The starting design was a nanobody that sat against an acidic helix and a neighboring strand and loop of its target, a DUF5811 family protein from Halobacteriales. Every structure and binding effect described here was predicted by computation, not measured.

Target sequence: MHGNTPYTGPSEDADLSSEQLRTLQNDVASVTEQTRALLPDEFVVGSELTSRTDGTHGTVSVQPPVGRVISTGVPTDASDEEHSDLAHELAAGAALQVKRAISDVDPTAG

Starting nanobody: DVQLQASGGGSVQAGGSLRLSCVASQNISSLIGMGWYRQVPGSQRERVALIFNYFIKYAGSVEGRFTISRDNAKNSIYLQMNNLKPEDSAVYYCRALKNRYYWGQGTQVTVSS

In silico complex, binder last:
């Protein structure tokens, strides 16, 4: 007689399938790599997947050498063309943070 | 969970202008991006214009003639379409990007020679 299985949480049927998760990981990696290619090396590009009540979310973030982190979500159905669009959005946002941080710093007397 | 309402389509002579509007059900500043797509019967939807927080992109066929804009206070994006050509005739769809894509209902644009 089989005993009761402990509950592991609600993730088994409510979340993305293994194939969908793999696809999202690949999409996030594609956006990450394209974003790195658009930026100088002192910009740090990272990514993560998070489980939320409305599903698994992919996020790509850029830490500029100065200024605030810029992030974007990666939708589950993004095409290759849309990976490029998201990478350009991140790169543009990250560059703007550097420009704002430099402009906001009070220039010292030399 | 994002609902979109597009409007402003209609019939116009070639060379004319139309302005499309799309109102979102939630604060559009929280979206990754929005855009306009169009579709003629029997074809796939094609990208017309995209607006993100930091850049705008147009299809080559509409660049210089169409302008996308955003008004966060009205939760709306717009597409100003100038110098319209018969090739611009299509159903135009608004799309929002958040955790996935959300589509609005289409609005018909018809350009006569």
């Amino acid at each position: 007689m089989h005993g009761n299985t402990p509950y592991t949480g609600p993730s088994e049927d409510a979340d993305l399938s293994s194939e969908q998760l793999r696809t999202l990981q690949n999409d996030v990696a594609s956006v990450t790599e394209q974003t790195r290619a658009l930026l100088p090396d002192e910009f740090v590009v990272g990514s993560e997947l998070t489980s939320r009540t409305d599903g698994t979310h992919g996020t790509v973030s850029v830490q500029p050498p100065v200024g605030r982190v810029i992030s974007t979500g990666v939708p589950t159905d993004a095409s290759d063309e849309e990976h490029s669009d998201l990478a350009h959005e991140l790169a543009a946002g990250a560059a703007l943070q550097v420009k704002r941080a430099i402009s906001d710093v009070d220039p010292t007397a030399g | 969970d994002v609902q979109l309402q597009a409007s402003g389509g209609g019939s116009v002579q070639a060379g004319g202008s139309l302005r499309l509007s799309c109102v979102a059900s939630q604060n559009i500043s929280s979206l990754i991006g929005m855009g306009w797509y169009r579709q003629v019967p029997g074809s796939q939807r094609e990208r017309v214009a995209l607006i993100f927080n930091y850049f705008i992109k147009y299809a080559g066929s509409v660049e210089g003639r169409f302008t996308i804009s955003r008004d966060n206070a009205k939760n709306s994006i717009y597409l100003q379409m100038n110098n319209l050509k018969p090739e611009d005739s299509a159903v135009y769809y608004c799309r929002a990007l958040k955790n996935r894509y959300y589509w609005g209902q289409g609005t018909q644009v018809t350009v006569s020679s």

Numbering is sequential along each chain, not by an antibody scheme. In the binder's CDR2, Phe52, Asn53, Tyr54 and Phe55 gathered around target Glu89 on the helix. Binder Arg47, Lys57 and Arg95 formed salt bridges with the target's acidic cluster of Glu81, Glu82 and Asp85. From CDR3, Leu97, Asn99 and Tyr101 lined the target loop from Pro75 to Ala78, while Ile32 in CDR1 rested on target Gly73.

The first variant put glycine in place of Tyr54 and threonine in place of Phe55, and predicted affinity fell sharply. Tyr54 had covered target Glu89, Ala92, Gly93 and Leu96, and Phe55 had lain against Asp85, His88 and Glu89. No reliable binding mode emerged without these rings, probably because much of the helix lost its cover. The starting design remained the incumbent, the best so far and the basis for further substitutions.

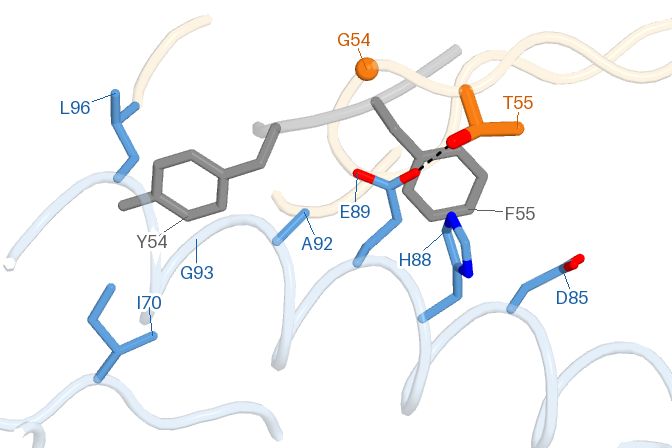
Glycine in place of Tyr54 and threonine in place of Phe55 near target His88, Glu89 and Leu96, with old side chains gray, new ones orange and target residues blue. In every panel, a dashed line is a polar contact in that particular model; the description keeps to bonds found in a majority of the models.

Tryptophan in place of Phe52, arginine in place of Tyr54 and lysine in place of Leu97 brought a large predicted loss. The variant could not be placed with confidence. Tyr54 had met target Leu96, and binder Leu97 had met target Pro75, so charged groups may have suited these nonpolar spots poorly, even on an acidic protein.

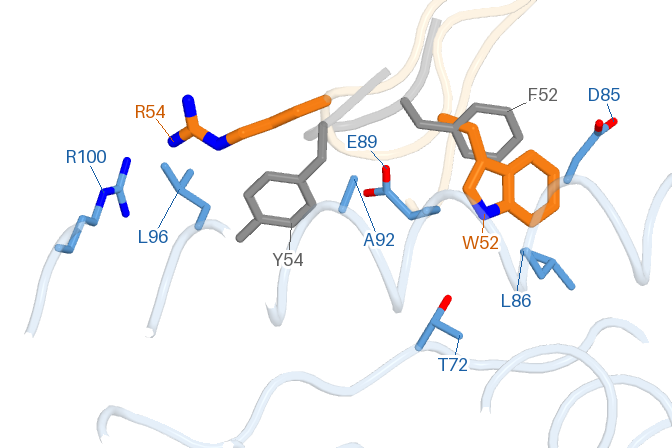
Arginine in place of Tyr54 and tryptophan in place of Phe52, overlaid on the earlier pose near target Asp85, Glu89 and Leu96.

Asparagine in place of Ile32, tyrosine in place of Arg100 and arginine in place of Tyr101 were computed to be strongly unfavorable. Binder Arg100 had only grazed the target, whereas Tyr101 had lain along its loop and hydrogen-bonded to Glu82, and Ile32 had covered Gly73. With no dependable structure for the variant, the damage could not be traced to one substitution.

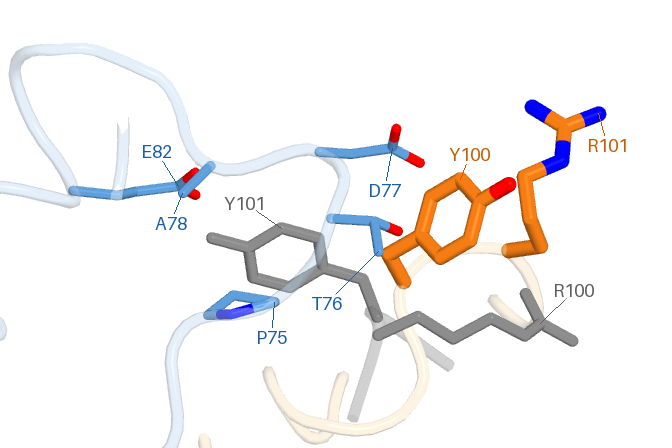
Arginine in place of Tyr101 and tyrosine in place of Arg100, overlaid on the earlier pose near target Pro75, Thr76 and Glu82.

With isoleucine in place of Phe52 and proline in place of Asn99, predicted affinity dropped steeply. Phe52 had pressed against target Asp85 and Glu89, and the backbone of Asn99 had hydrogen-bonded to that of target Thr76. Proline lacks an amide hydrogen and restricts backbone shape, so it may have disturbed that pairing, although the new complex was too uncertain to show this.

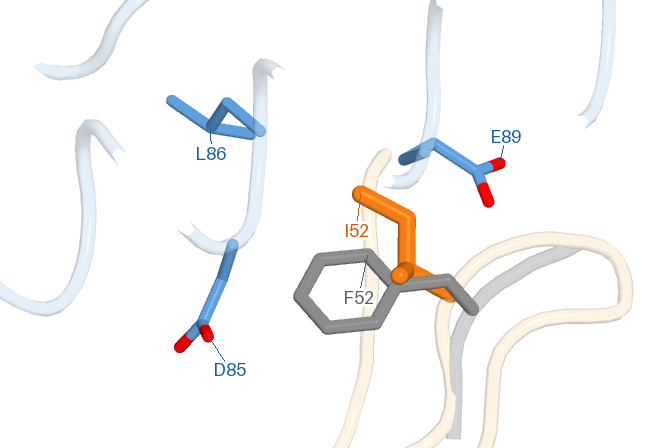
Isoleucine in place of Phe52, overlaid on the earlier pose beside target Asp85, Leu86 and Glu89.

Leucine in place of Ile32, histidine in place of Phe52 and arginine in place of Tyr54 were predicted to be very harmful. No convincing arrangement was found. Leucine preserved the nonpolar character facing target Gly73, so the added polarity against the helix was a likelier cause, though the effects were not separated.

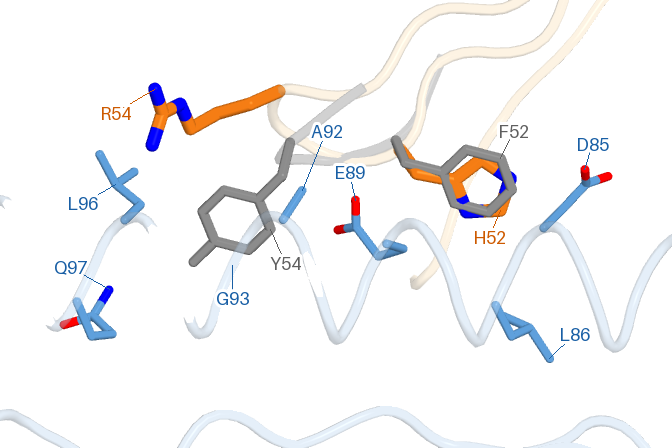
Arginine in place of Tyr54 and histidine in place of Phe52, overlaid on the earlier pose near target Asp85, Glu89 and Leu96.

Methionine in place of Leu50 and serine in place of Arg100 gave a predicted loss. Methionine, like leucine, merely brushed target Asp85, and serine gave up the arginine's faint contact with target Pro75 and Thr76. Binder Leu97 also lost its hold on Pro75, suggesting that substitutions at the rim can loosen contacts made by unchanged residues.

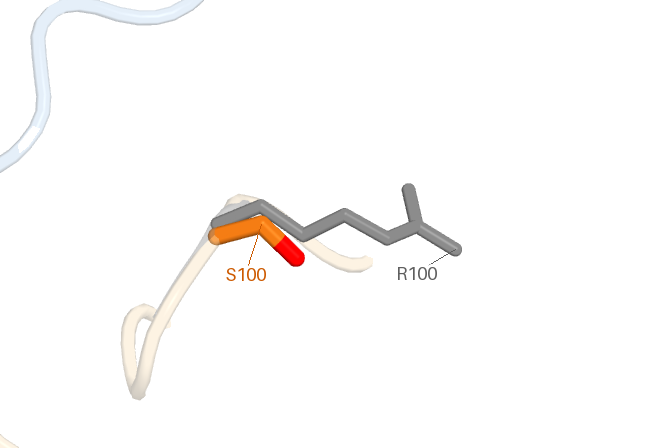
Serine in place of Arg100, with the old binder overlaid on the new pose and no target residue near enough to draw.

Tryptophan in place of both Tyr54 and Tyr101, with methionine in place of Arg100, was predicted to diminish binding greatly. Trp54 reproduced the tyrosine's contacts, and Met100 stayed marginal. Trp101 still hydrogen-bonded to target Glu82 but no longer lay against Pro75, Asp77 and Ala78. The larger rings may have fitted less well, but the contacts did not fully explain so large an effect.

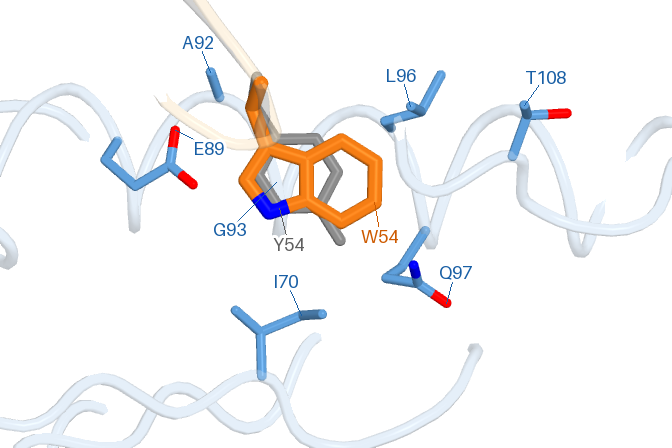
Tryptophan in place of Tyr54 among target Ile70, Glu89, Ala92, Gly93 and Leu96.

Next came asparagine in place of Ile32, lysine in place of Tyr54 and arginine in place of Asn99, a combination computed to be highly unfavorable. It yielded no trustworthy complex. Added positive charge evidently did not suffice, perhaps because the nonpolar cover over target Gly73 and Leu96 was replaced at the same time.

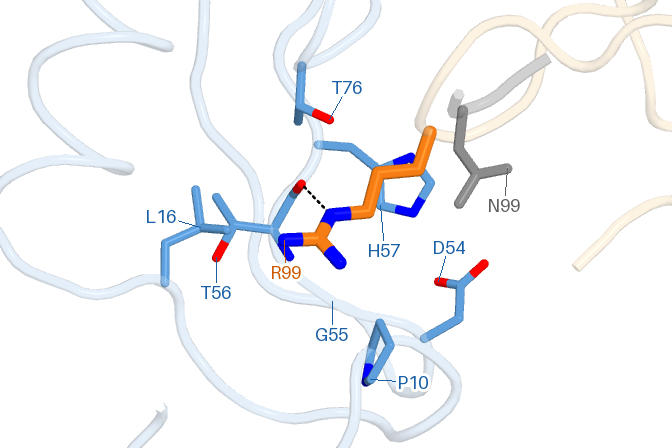
Arginine in place of Asn99 near target Asp54, His57 and Thr76.

Aspartate in place of Asn53 and leucine in place of Tyr101 produced a heavy predicted loss. Asn53 had hydrogen-bonded through its backbone to target Glu89, so aspartate may have brought like charges together. Leucine also could not supply the tyrosine's hydrogen bond to target Glu82. Neither idea could be checked, as the binder's position was unresolved.

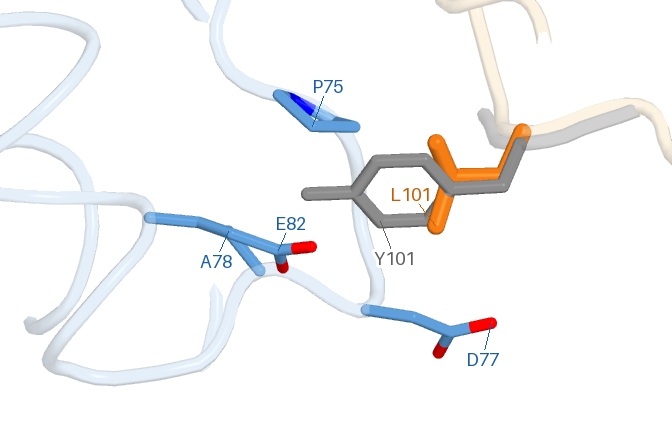
Leucine in place of Tyr101, overlaid on the earlier pose near target Pro75, Asp77, Ala78 and Glu82.

Arginine in place of Phe52 and phenylalanine in place of Arg100 were predicted to be harmful. Arg52 formed a salt bridge with target Glu82 and stayed against Glu89, but left Asp85, while Phe100 settled on target Thr76. New contacts need not mean improvement: the salt bridge may not have repaid the cost of removing a ring and partly burying a charge.

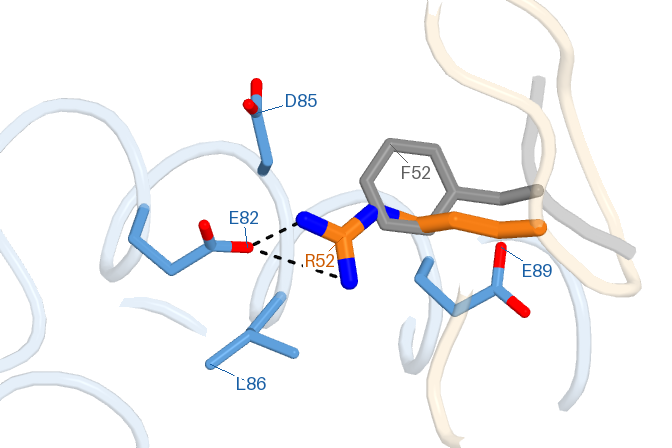
Arginine in place of Phe52 beside target Glu82, Asp85, Leu86 and Glu89.

With lysine in place of Arg100 and aspartate in place of Tyr101, predicted affinity rose. Lys100 skimmed target Pro75 and Thr76 as arginine had. Asp101 surrendered the tyrosine's contacts and set a negative charge near target Glu82, ordinarily a liability. Elsewhere, binder Phe55 gained a backbone hydrogen bond to target Glu89, but the contacts did not readily explain the result. This variant became the incumbent, carrying both substitutions forward.

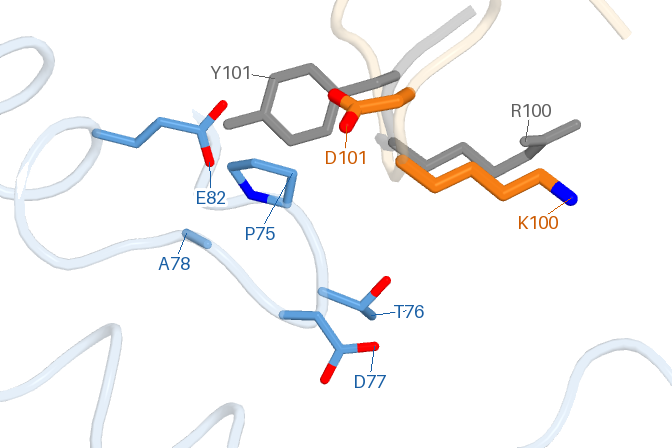
Aspartate in place of Tyr101 and lysine in place of Arg100 near target Pro75, Thr76 and Glu82.

On that background, arginine in place of Lys98 and serine in place of Asn99 were computed to be unfavorable. Position 98 still scarcely reached target Pro75, and Ser99 kept the backbone pairing with target Thr76. These unchanged contacts left the result unexplained.

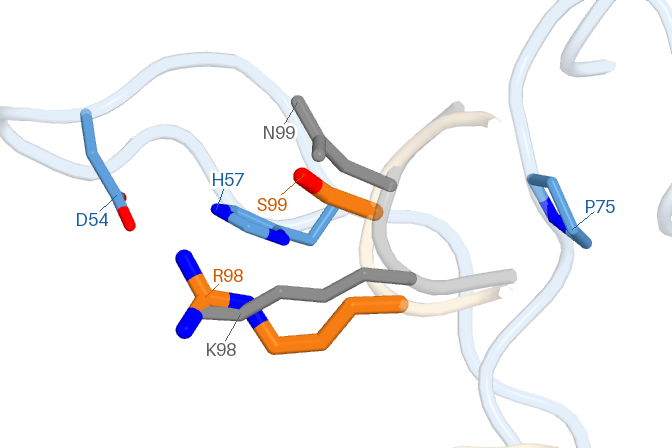
Serine in place of Asn99 and arginine in place of Lys98 near target Asp54, His57 and Pro75.

Threonine in place of Ile32, isoleucine in place of Lys57 and arginine in place of Lys100 caused a large predicted loss, with no credible docked structure. In the incumbent, Lys57 had formed salt bridges with target Glu81 and Asp85, which isoleucine could not replace. Threonine also offered target Gly73 less nonpolar surface, and any of the substitutions could have contributed.

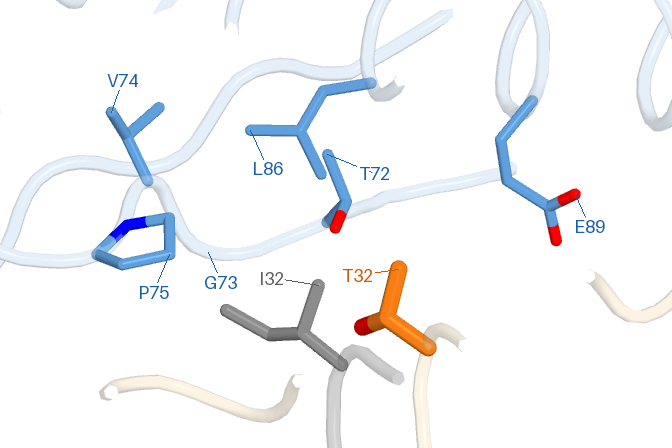
Threonine in place of Ile32 near target Thr72, Gly73, Val74 and Pro75.

Arginine in place of Phe55 and isoleucine in place of Asn99 were predicted to diminish binding severely. Arg55 kept the contacts with target His88 and Glu89 while trading Asp85 for Ala92. Ile99 leaned on target His57, but the backbone pairing with Thr76 disappeared, which plausibly cost CDR3 an anchor.

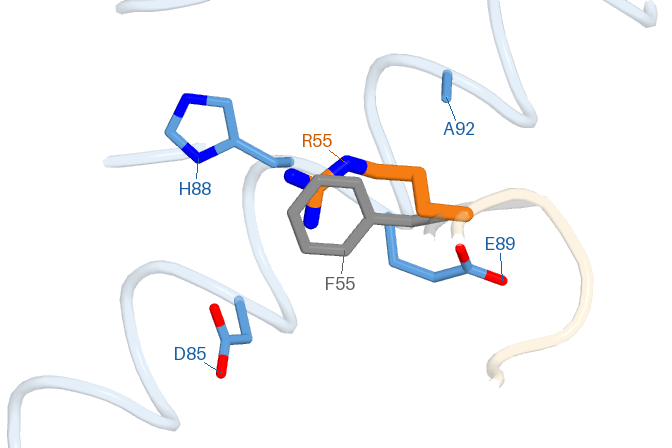
Arginine in place of Phe55 beside target Asp85, His88, Glu89 and Ala92.

Phenylalanine in place of Ile32, leucine in place of Phe55 and tyrosine in place of Asp101 were predicted to boost binding. Phe32 spread over target Thr72 as well as Gly73, whose lack of a side chain probably left room for a ring. Leu55 traded target Asp85 for Ala92, a reasonable nonpolar partner, and kept the backbone hydrogen bond to Glu89. The restored Tyr101 met target Pro75 and Ala78 and replaced the like-charge encounter at Glu82 with a hydrogen bond. Binder Lys57 also settled against target Asp85, while Tyr54 lost Ala92. No substitution could be credited alone, and all three passed into the new incumbent.

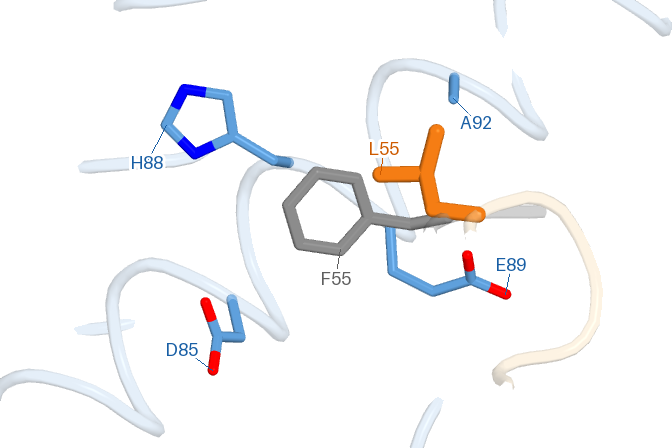
Leucine in place of Phe55 beside target Asp85, His88, Glu89 and Ala92.

With leucine in place of Phe52 and asparagine in place of Leu55, predicted affinity fell. Leu52 kept target Glu89 but lost Asp85, which binder Leu50 now met. Asn55 added a hydrogen bond to Glu89 yet no longer covered target His88 and Ala92, and binder Arg47 lost its close fit against target Glu81. The extra polar bond apparently did not offset the reduced packing.

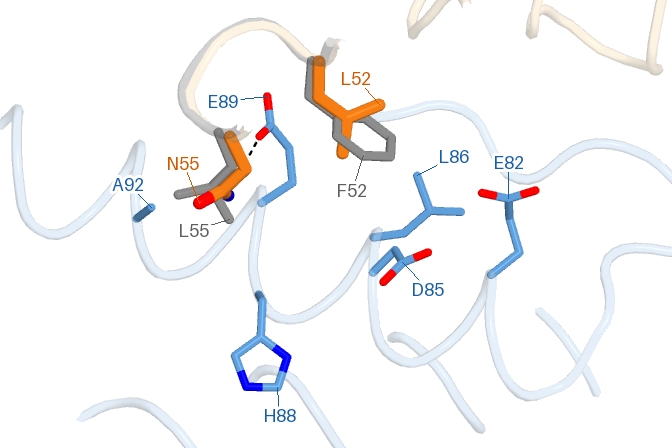
Asparagine in place of Leu55 and leucine in place of Phe52 near target Asp85, His88, Glu89 and Ala92.

The best design overall therefore carried phenylalanine in place of Ile32, leucine in place of Phe55 and lysine in place of Arg100, with Tyr101 back as it began. It showed a large predicted gain over the start, and its interface was modelled with confidence.

Final nanobody: DVQLQASGGGSVQAGGSLRLSCVASQNISSLFGMGWYRQVPGSQRERVALIFNYLIKYAGSVEGRFTISRDNAKNSIYLQMNNLKPEDSAVYYCRALKNKYYWGQGTQVTVSS

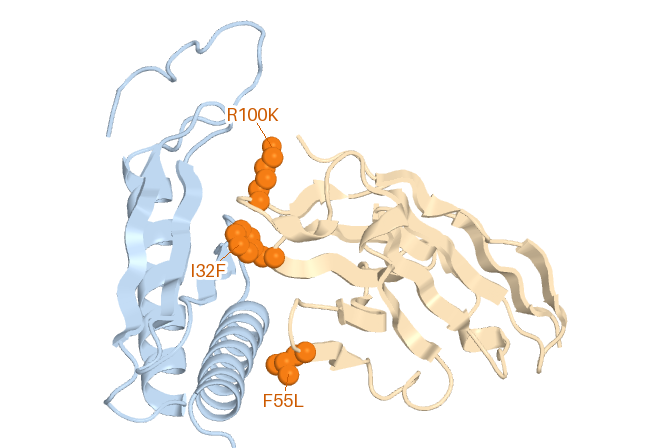
The final complex, with the target pale blue, the binder pale orange and side chains that differ from the start as orange spheres.

Against this target, the predictions favored a CDR2 whose backbone at positions 53 to 55 hydrogen-bonded to target Glu89, surrounded by largely nonpolar side chains. That meant phenylalanine at 52 over target Asp85, tyrosine at 54 over Ile70, Gly93 and Leu96, and leucine at 55 over His88 and Ala92. They favored positive charge at binder Arg47, Lys57 and Arg95, facing the acidic cluster. Along the strand and loop, the preferred design had a ring at 32 over target Thr72 and Gly73, Leu97 against target Pro75, and Asn99 paired with the backbone of target Thr76 while also reaching Asp54 and His57. Binder Tyr101 linked that loop to Glu82, although the aspartate variant suggested it was not indispensable, and Lys100 was retained without an evident contact role.

The predictions argued against glycine or positive charge at binder position 54, small polar residues at 32, replacing Phe52 or Asn99, and removing the charge at 57. Since those substitutions all came with others, each warning is tentative. Together they suggested keeping the existing salt bridges and close nonpolar packing, rather than adding positive charge simply because the target is acidic.